# Editing a minibinder against a bacterial DUF4382 domain-containing protein

Target sequence: MNVVRRLLLLAPAALVVTACNSTEPNAMHRISVSAAIASAGVRPSPGISADLIVTGEGGSVKISSAQIVLSRLKLANNDPCAADSDDVEQPEDSVEHSAVHDTADVENDDSAAHDTADVENDGHDQGENHDGESGCAPIKAGPALVDLPLDGTTKVVLDALVPAGTYTRLQAKLDAVDSDDNGAGDFLAAHPEFAGLSVKVVGVFTDAGGTDHAFTFTSGLRAIMHMQFDNPVTVGAGTTNLTIDVDVSSWFKDAAGAIIDPTSSENQHAIEGNIRASLRAFRDDNHDGDDDHEEEGGH

Starting binder, 73 residues: SEKYKKMILEMGNYSLARYIRYEMSKEEREEFAKFLEKALKEGDYDIDEEDPPDDEENFKFFLDVVKEALKKQ

Predicted structure:
Amino acid sequence: MNVVRRLLLLAPAALVVTACNSTEPNAMHRISVSAAIASAGVRPSPGISADLIVTGEGGSVKISSAQIVLSRLKLANNDPCAADSDDVEQPEDSVEHSAVHDTADVENDDSAAHDTADVENDGHDQGENHDGESGCAPIKAGPALVDLPLDGTTKVVLDALVPAGTYTRLQAKLDAVDSDDNGAGDFLAAHPEFAGLSVKVVGVFTDAGGTDHAFTFTSGLRAIMHMQFDNPVTVGAGTTNLTIDVDVSSWFKDAAGAIIDPTSSENQHAIEGNIRASLRAFRDDNHDGDDDHEEEGGH
Amino acid sequence: SEKYKKMILEMGNYSLARYIRYEMSKEEREEFAKFLEKALKEGDYDIDEEDPPDDEENFKFFLDVVKEALKKQ
């Protein structure tokens, strides 16, 4: 309770208003978005494949390739980015809403009545002028394939023009690309092996008896990722890069530190759950994979 | 439970999963699990509605994380 209310009290809306007050249409700034992995104590071993080794109770996983597909990248403030207008669906039909009766419609969406019942629990006002769009800055709508650098380096994935402003999170979707999706045709022409996939990992699982099992793990996981910054990021005052940091080692370990065998289809759901919780983002203007606000890292 | 929907949005998946696993008290975990179960049963999981099924899957994910954490207490 207190935690949530404290966050509300920080109503830093002033900054948002300032961004909205900018009447200069050319307040766009170029930033890059990069990817890195979160490797505990990693020391790249040049000259040997840059494989990531995950050890834990019950075995180890050696990863030689890890790829994800991200789409719908947006920078956002504290408000929801897409306050769907009540929903995407059109109100339809109802020619009558009258008394409910109308066939099929029955809808319950006359709105008026129900809304009354539910609306108040909303806390956010959706309807209205909106908000929303002013609080979110799109970076890339269509899919991008990200080859995660397993050697501890940071790699630029894309550049974008972003309005000046203060943002509190990066939002993205892990996206299993379907031919109907926006931007899908060019993506699937370049990466046909990713039709319907958002994750692909190649490696070797070594079991507790020391036997090696080569594997390719794939997933069509679709997930909206909200990556809150530890400190707000100001575009237009020095920010030049944001890094998405992926804790790939956590994909194949449970919370007790036991290895999750990626060759077993029974573990698909557990691994997908770990992937959902593995991305974060932060300002990283020097591309070293550390949050630039980590003072102590003063390195 | 507007507070929990805000927490989900404002902490994000990475931080909230770790908060559930390592920092929430047992009482807080039980309360959050009840919220998630009710939201899932009632279809009340709209956080950022570009893809409502993806919001539902995130709520199921957090419920799994909370239940796993409660078993370890």

The site on this DUF4382 protein spans strands, loops and a helix. The binder's acidic loop and the start of its helix 4 face a basic patch formed by target Arg72, Lys74, Arg169 and Lys173. Binder helix 2 lies against target residues 276 to 280, helix 4 follows the target helix bearing His269 and Gly273, and helix 1 reaches target Pro80.

All structures here are modeled, so every effect on binding is a prediction rather than a measurement. Each variant is made from, and compared with, the current lead, meaning the best binder so far.

## 1. Lys6 and Leu9

This variant has tryptophan in place of Lys6 and aspartate in place of Leu9, both in helix 1. Lys6 has no stable target contact, while Leu9 rests against target Pro80, Arg169 and His226.

Predicted binding is greatly reduced, and the starting design remains the current lead. Trp6 finds no partner, Asp9 only grazes target Gln228, and binder Arg18 loses its bonds to target Asp247 and Ala277. A charge probably suits the leucine's packing site poorly, though the edits are not tested separately.

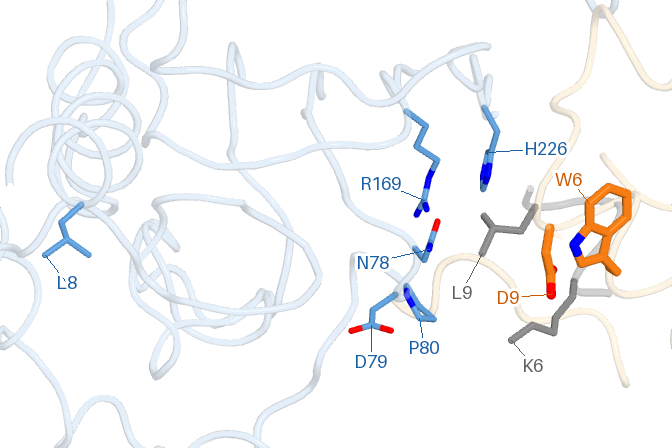
Aspartate in place of Leu9 and tryptophan in place of Lys6, with old side chains gray, new ones orange, and target residues including Pro80, Arg169 and His226 blue. Only one of the repeated predictions is pictured each time, with dashes for its possible hydrogen bonds; a bond that most other predictions lack is treated as absent in the text.

## 2. Asp48 and Lys72

The edits are leucine in place of Asp48 and phenylalanine in place of binder Lys72. From the loop, Asp48 forms a salt bridge with target Arg169, hydrogen-bonds to Gln171 and the Cys81 backbone, and touches His226. Lys72, in helix 4, brushes target Ala255 and Ala256.

The variant underperforms in silico and is dropped. Leu48 still touches target His226 and makes a backbone hydrogen bond with Arg169, while Phe72 has no lasting contact. Losing the carboxylate in polar surroundings is a plausible cause.

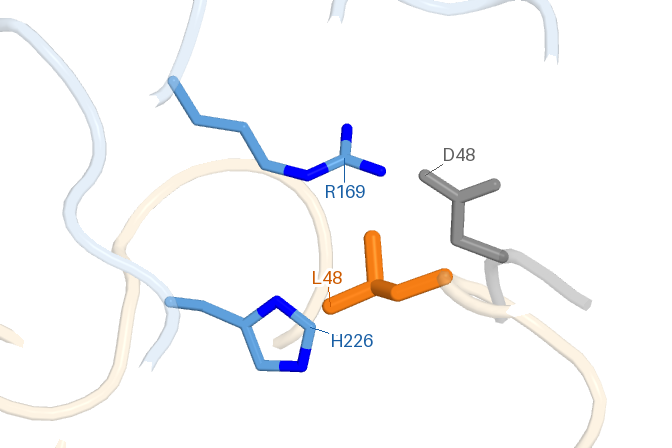
Leucine in place of Asp48 near target Arg169 and His226, with the old binder overlaid on the new pose.

## 3. Leu9 and Tyr14

Here the binder carries lysine in place of Leu9 and asparagine in place of Tyr14. Leu9 sits by target Pro80, Arg169 and His226, and Tyr14, in helix 2, lies across target Ala277, Ser278, Leu279 and Arg280.

The pair is expected to reduce affinity sharply and is not kept. No reliable bound arrangement emerges, so the new contacts are unknown. Lysine may be repelled by target Arg169, and asparagine may be too small to replace the aromatic ring.

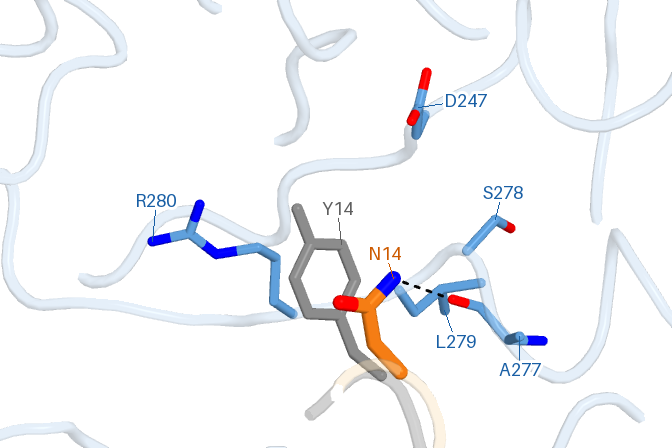
Asparagine in place of Tyr14, shown with target Asp247 and Ala277 through Arg280.

## 4. Tyr22 and Lys72

This variant combines valine in place of Tyr22, in helix 2, with tryptophan in place of binder Lys72. Both original residues lightly touch target Ala255, and the lysine also reaches Ala256.

Predicted binding is reduced, so the current lead stands. Neither new side chain holds a target contact, and binder Arg18 loses its bonds to target Asp247 and Ala277. Valine, a poor helix former, might disturb helix 2 a turn away from Arg18, but either edit could be responsible.

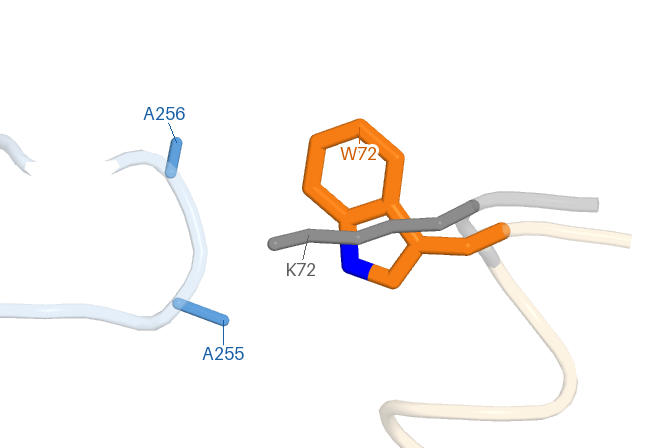
Tryptophan in place of binder Lys72, shown with target Ala255 and Ala256.

## 5. Asn13 and Phe61

The edits are proline in place of Asn13, in helix 2, and tryptophan in place of Phe61, in helix 4. Asn13 bonds backbone to backbone with target His226 and also hydrogen-bonds to the Arg276 backbone. Phe61 covers target Gly273, Arg276 and Ala277.

In silico, the variant underperforms severely and is discarded. It cannot be placed on the target with confidence. Proline lacks a backbone amide hydrogen and could disrupt the pairing with target His226, while tryptophan could crowd the target helix.

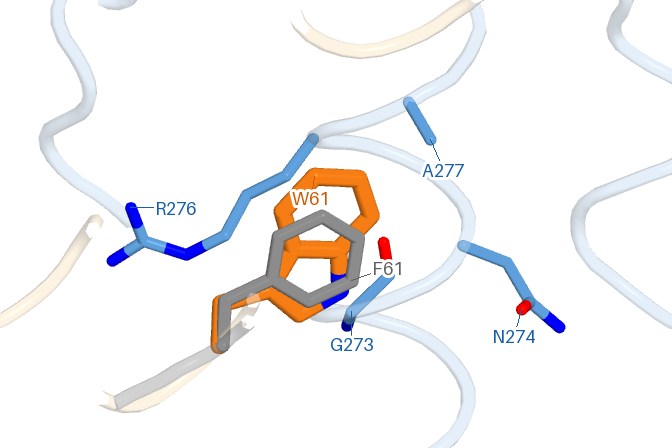
Tryptophan in place of Phe61 near target Gly273, Arg276 and Ala277, with the variant overlaid on the earlier pose.

## 6. Ala17 and Glu57

The binder receives threonine in place of Ala17, in helix 2, and asparagine in place of Glu57, in helix 4. Ala17 just reaches target Ala277, and Glu57 grazes target Arg276.

Predicted binding is improved, and both edits enter the current lead. Thr17 now sits firmly against target Ala277, while Asn57 only brushes target Arg222 and Arg276. The larger threonine may fill a small gap, although its contribution is not isolated.

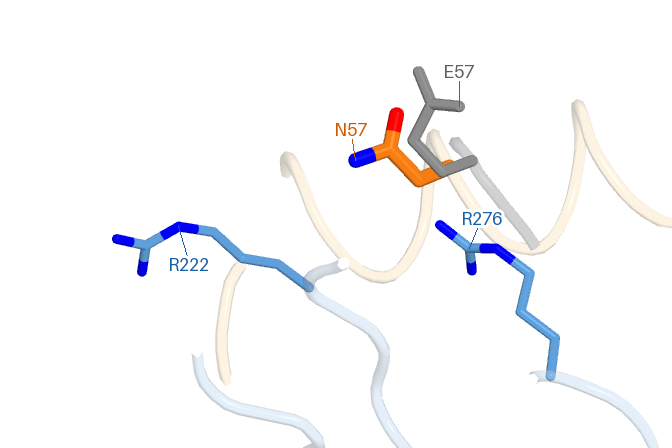
Asparagine in place of Glu57, shown with target Arg222 and Arg276.

## 7. Asp55 and Asp64

Both edits fall in helix 4: asparagine in place of Asp55 and glutamate in place of Asp64. Asp55 has no regular target partner, and Asp64 hydrogen-bonds to target His269.

The variant outperforms the current lead in silico and replaces it. Glu64 keeps the hydrogen bond and adds packing against target His269, while Asn55 makes no stable contact. Binder Asp48 loses its salt bridge to target Arg169. Glutamate's longer reach may help, as may removing aspartates from a helix.

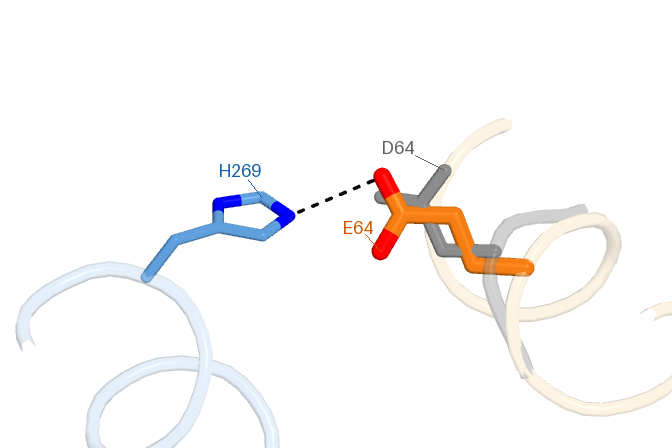
Glutamate in place of Asp64, shown with target His269.

## 8. Lys34 and Pro53

This variant has glutamate in place of Lys34, in helix 3, and lysine in place of Pro53, in helix 4. Neither original residue consistently touches the target.

The edits are expected to enhance affinity, and both are carried forward. The new residues also lack stable target contacts, so the interface does not explain the gain.

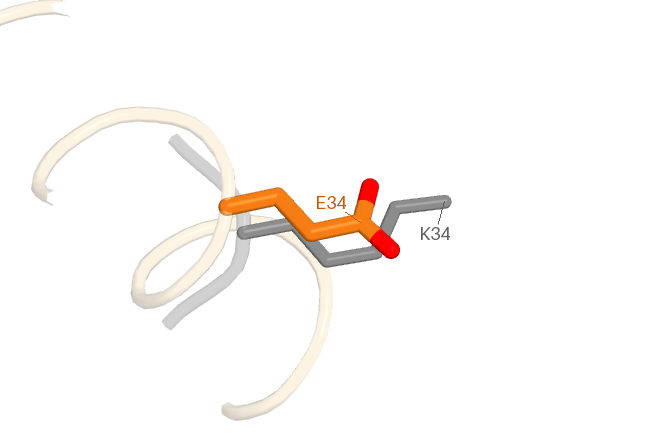
Glutamate in place of Lys34, with no target residue near enough to draw.

## 9. Phe61

The single edit is glutamate in place of Phe61, whose ring lies on target Gly273 and Arg276 in the current lead.

Predicted binding is reduced, and phenylalanine stays. Glu61 touches target Arg276 without forming a salt bridge, and the Gly273 contact disappears. Glycine leaves a shallow patch on a helix, which a flat ring probably covers better than a carboxylate does.

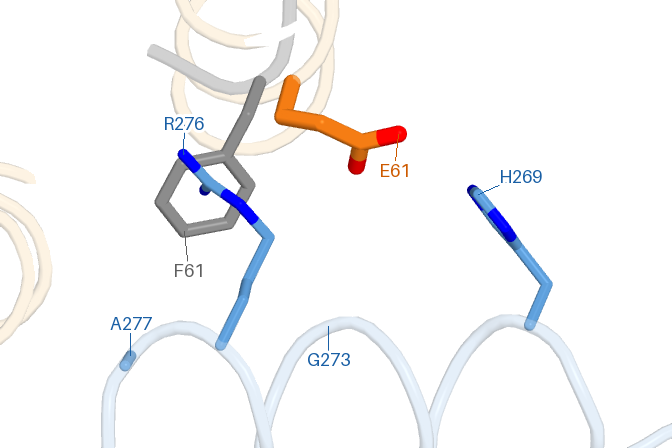
Glutamate in place of Phe61, shown with target His269, Gly273, Arg276 and Ala277.

## 10. Asn13

Here the binder has glycine in place of Asn13. In the current lead, this asparagine hydrogen-bonds to the backbone of target Ile224 and His226, and its own backbone pairs with that of His226.

This variant outperforms in silico and becomes the current lead. Gly13 only skims target His226, Arg276 and Ala277, but binder Tyr14 regains packing on target Ala277, and binder Glu49 gains a hydrogen bond to target Gln171. Removing the side chain may let the surrounding interface settle, outweighing the lost bonds.

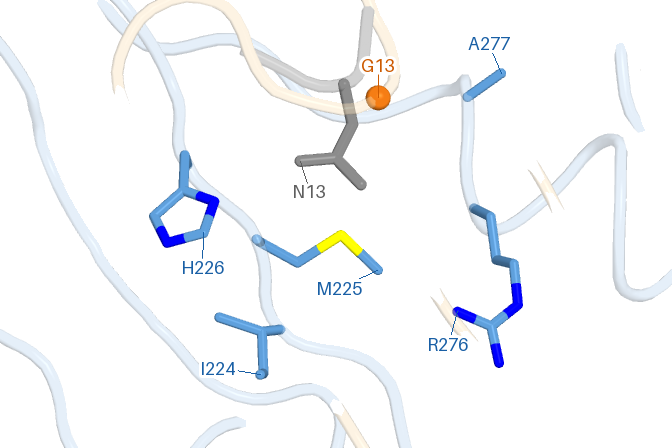
Glycine in place of Asn13, shown with target Ile224, His226, Arg276 and Ala277.

## 11. Tyr14 and Glu49

The edits are serine in place of Tyr14 and valine in place of Glu49. Tyr14 spans target Ala277 through Arg280. Glu49, in the loop, forms a salt bridge with target Lys74, hydrogen-bonds to Gln171, and rests on Cys81 and Ala83.

Expected affinity falls steeply, and neither edit is kept. Modeling yields no dependable complex. Serine offers little of tyrosine's surface and valine cannot form a salt bridge, so either loss could be decisive.

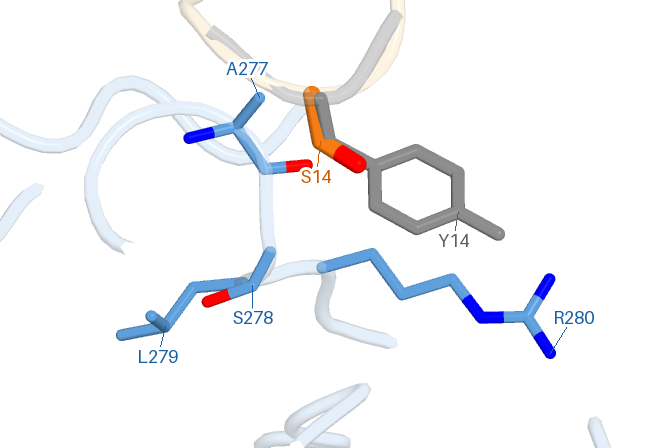
Serine in place of Tyr14 near target Ala277 through Arg280, with the variant overlaid on the earlier pose.

## 12. Gly13 and Tyr14

This variant pairs aspartate in place of Gly13 with asparagine in place of Tyr14. The glycine lightly touches target His226, Arg276 and Ala277, and the tyrosine covers target residues 277 to 280.

It underperforms by a wide margin in silico and is set aside. The binder shifts, with Asp13 pairing backbones with target His226 and Asn14 bonding to the target Ala277 backbone. Binder Leu9 leaves target Pro80, and binder Arg18 releases target Asp247 and Ala277. The missing ring is a likely cause, as in variants 3 and 11, although each includes a second edit.

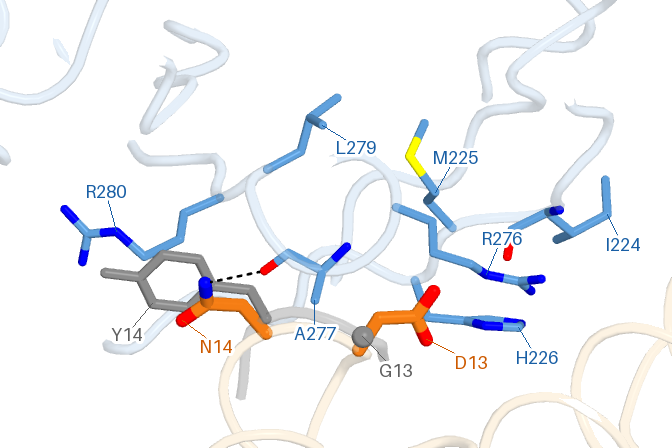
Aspartate in place of Gly13 and asparagine in place of Tyr14, shown with target His226, Ala277, Leu279 and Arg280.

## 13. Leu9 and Asn55

The binder takes asparagine in place of Leu9 and tryptophan in place of Asn55. Leu9 now lies against target Asp79, Pro80 and Arg169, while Asn55 grazes target Ile224.

Predicted binding is essentially unchanged, so the current lead stays. Asn9 keeps the contact with target Pro80 and hydrogen-bonds with Asn78, Arg169 and His226. Trp55 covers target Ile224 and His226. Elsewhere, binder Arg18 loses its salt bridge, and binder Glu49 and Glu50 lose their bonds to target Gln171. Gains and losses may cancel, and a neutral polar residue seems tolerable at position 9, at least alongside Trp55.

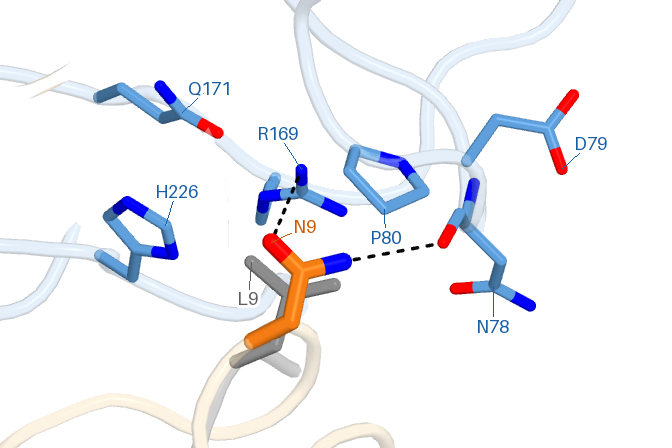
Asparagine in place of Leu9, shown with target Asn78, Pro80, Arg169 and His226.

## 14. Asp48

The only edit is valine in place of Asp48, which hydrogen-bonds to target His226 in the current lead.

Valine is expected to reduce affinity greatly and is rejected. It touches target His226 without the hydrogen bond. Binder Glu49 loses its salt bridge to target Lys74, and binder Glu50 its packing on target Arg72, although binder Asn57 and Asn58 gain hydrogen bonds. Together with variant 2, this suggests that aspartate positions the acidic loop in a way that hydrophobic residues do not.

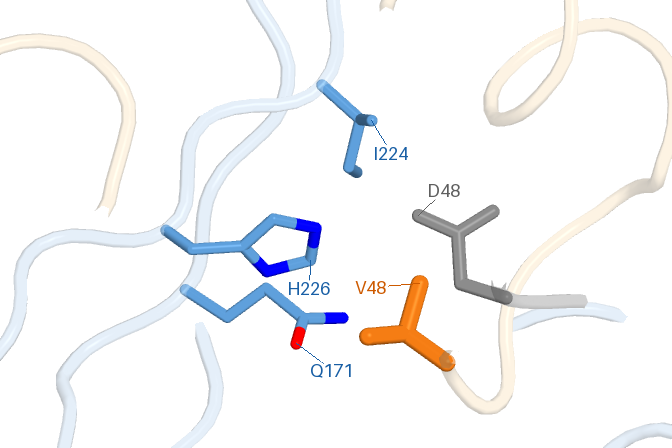
Valine in place of Asp48, shown with target Gln171, Ile224 and His226.

## 15. Glu50 and Asn55

This variant has arginine in place of Glu50 and serine in place of Asn55. From the loop, Glu50 forms salt bridges with target Arg72 and Lys74, hydrogen-bonds to Gln171, and leans on Ile224. Asn55 only brushes target Ile224.

Predicted binding is drastically reduced, and both edits are dropped. No trustworthy pose results. Repulsion between Arg50 and the target's basic patch is the likeliest explanation, though a role for Ser55 cannot be excluded.

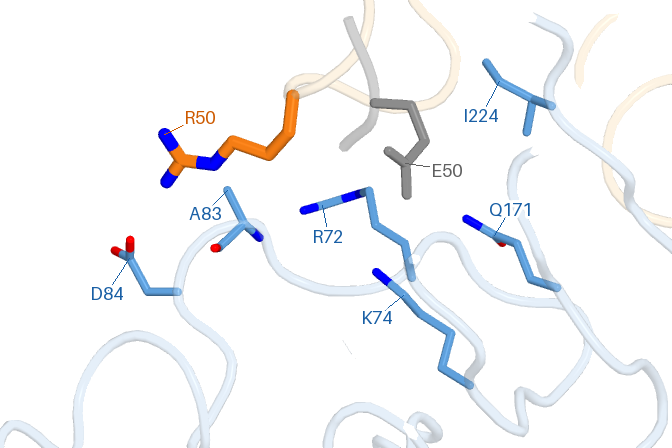
Arginine in place of Glu50 near target Arg72, Lys74, Gln171 and Ile224, with the variant overlaid on the earlier pose.

## 16. Asn58

The edit is phenylalanine in place of Asn58, a helix 4 residue that now makes only glancing contact with target Ile224 and Arg276.

The variant underperforms in silico, leaving the current lead in place. Phe58 merely skims target Ile224, His226 and Arg276. Binder Glu49 loses its bond to target Gln171, and binder Glu50 its salt bridge to target Lys74. The bulky ring may displace the loop's contacts without adding useful packing.

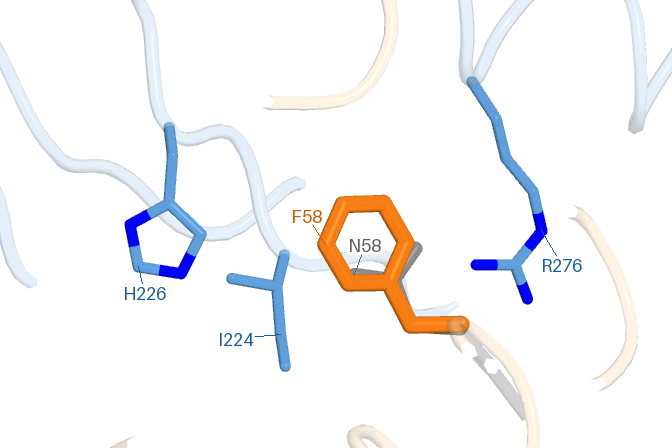
Phenylalanine in place of Asn58, shown with target Ile224, His226 and Arg276.

## The resulting design

The best design overall is variant 10: SEKYKKMILEMGGYSLTRYIRYEMSKEEREEFAEFLEKALKEGDYDIDEEDPKDNENNFKFFLEVVKEALKKQ

It carries Gly13, Thr17, Glu34, Lys53, Asn55, Asn57 and Glu64. It far outperforms the starting binder in silico, and its interface is modeled with confidence.

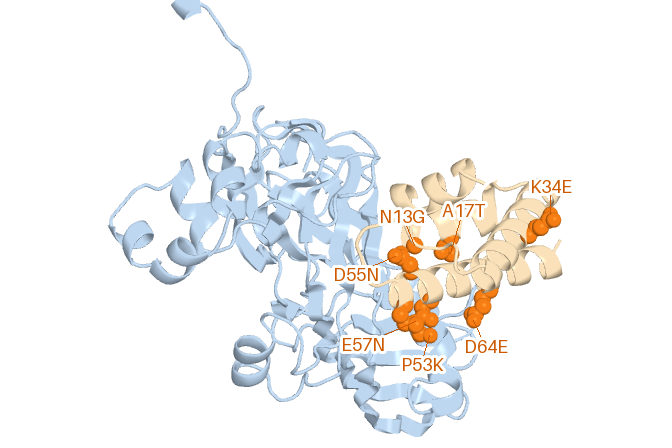
The whole final complex, with the target pale blue, the binder pale orange, and side chains that differ from the start as orange spheres.

## What this target wants from a binder

The predictions favor acidic side chains facing the target's basic patch. Binder Glu49, Glu50 and Asp54 between them pair with target Arg72, Lys74, Lys173 and Arg222, while binder Asp48 bonds to target His226 and appears to support the loop.

They also favor aromatic rings at binder position 14, across target residues 277 to 280, and at position 61, over target Gly273 and Arg276. Glycine is preferred at position 13. Position 9 suits leucine against target Pro80, and may accept asparagine. Binder Thr17 on target Ala277 and binder Glu64 on target His269 each belong to a favored pair of edits. The salt bridge from binder Arg18 to target Asp247 looks useful, though not essential.

The predictions argue against hydrophobic residues at binder position 48, phenylalanine at 58 and glutamate at 61. With less certainty, because those edits come in pairs, they also disfavor a charge at 9, proline or aspartate at 13, a small polar residue at 14 and a positive charge at 50.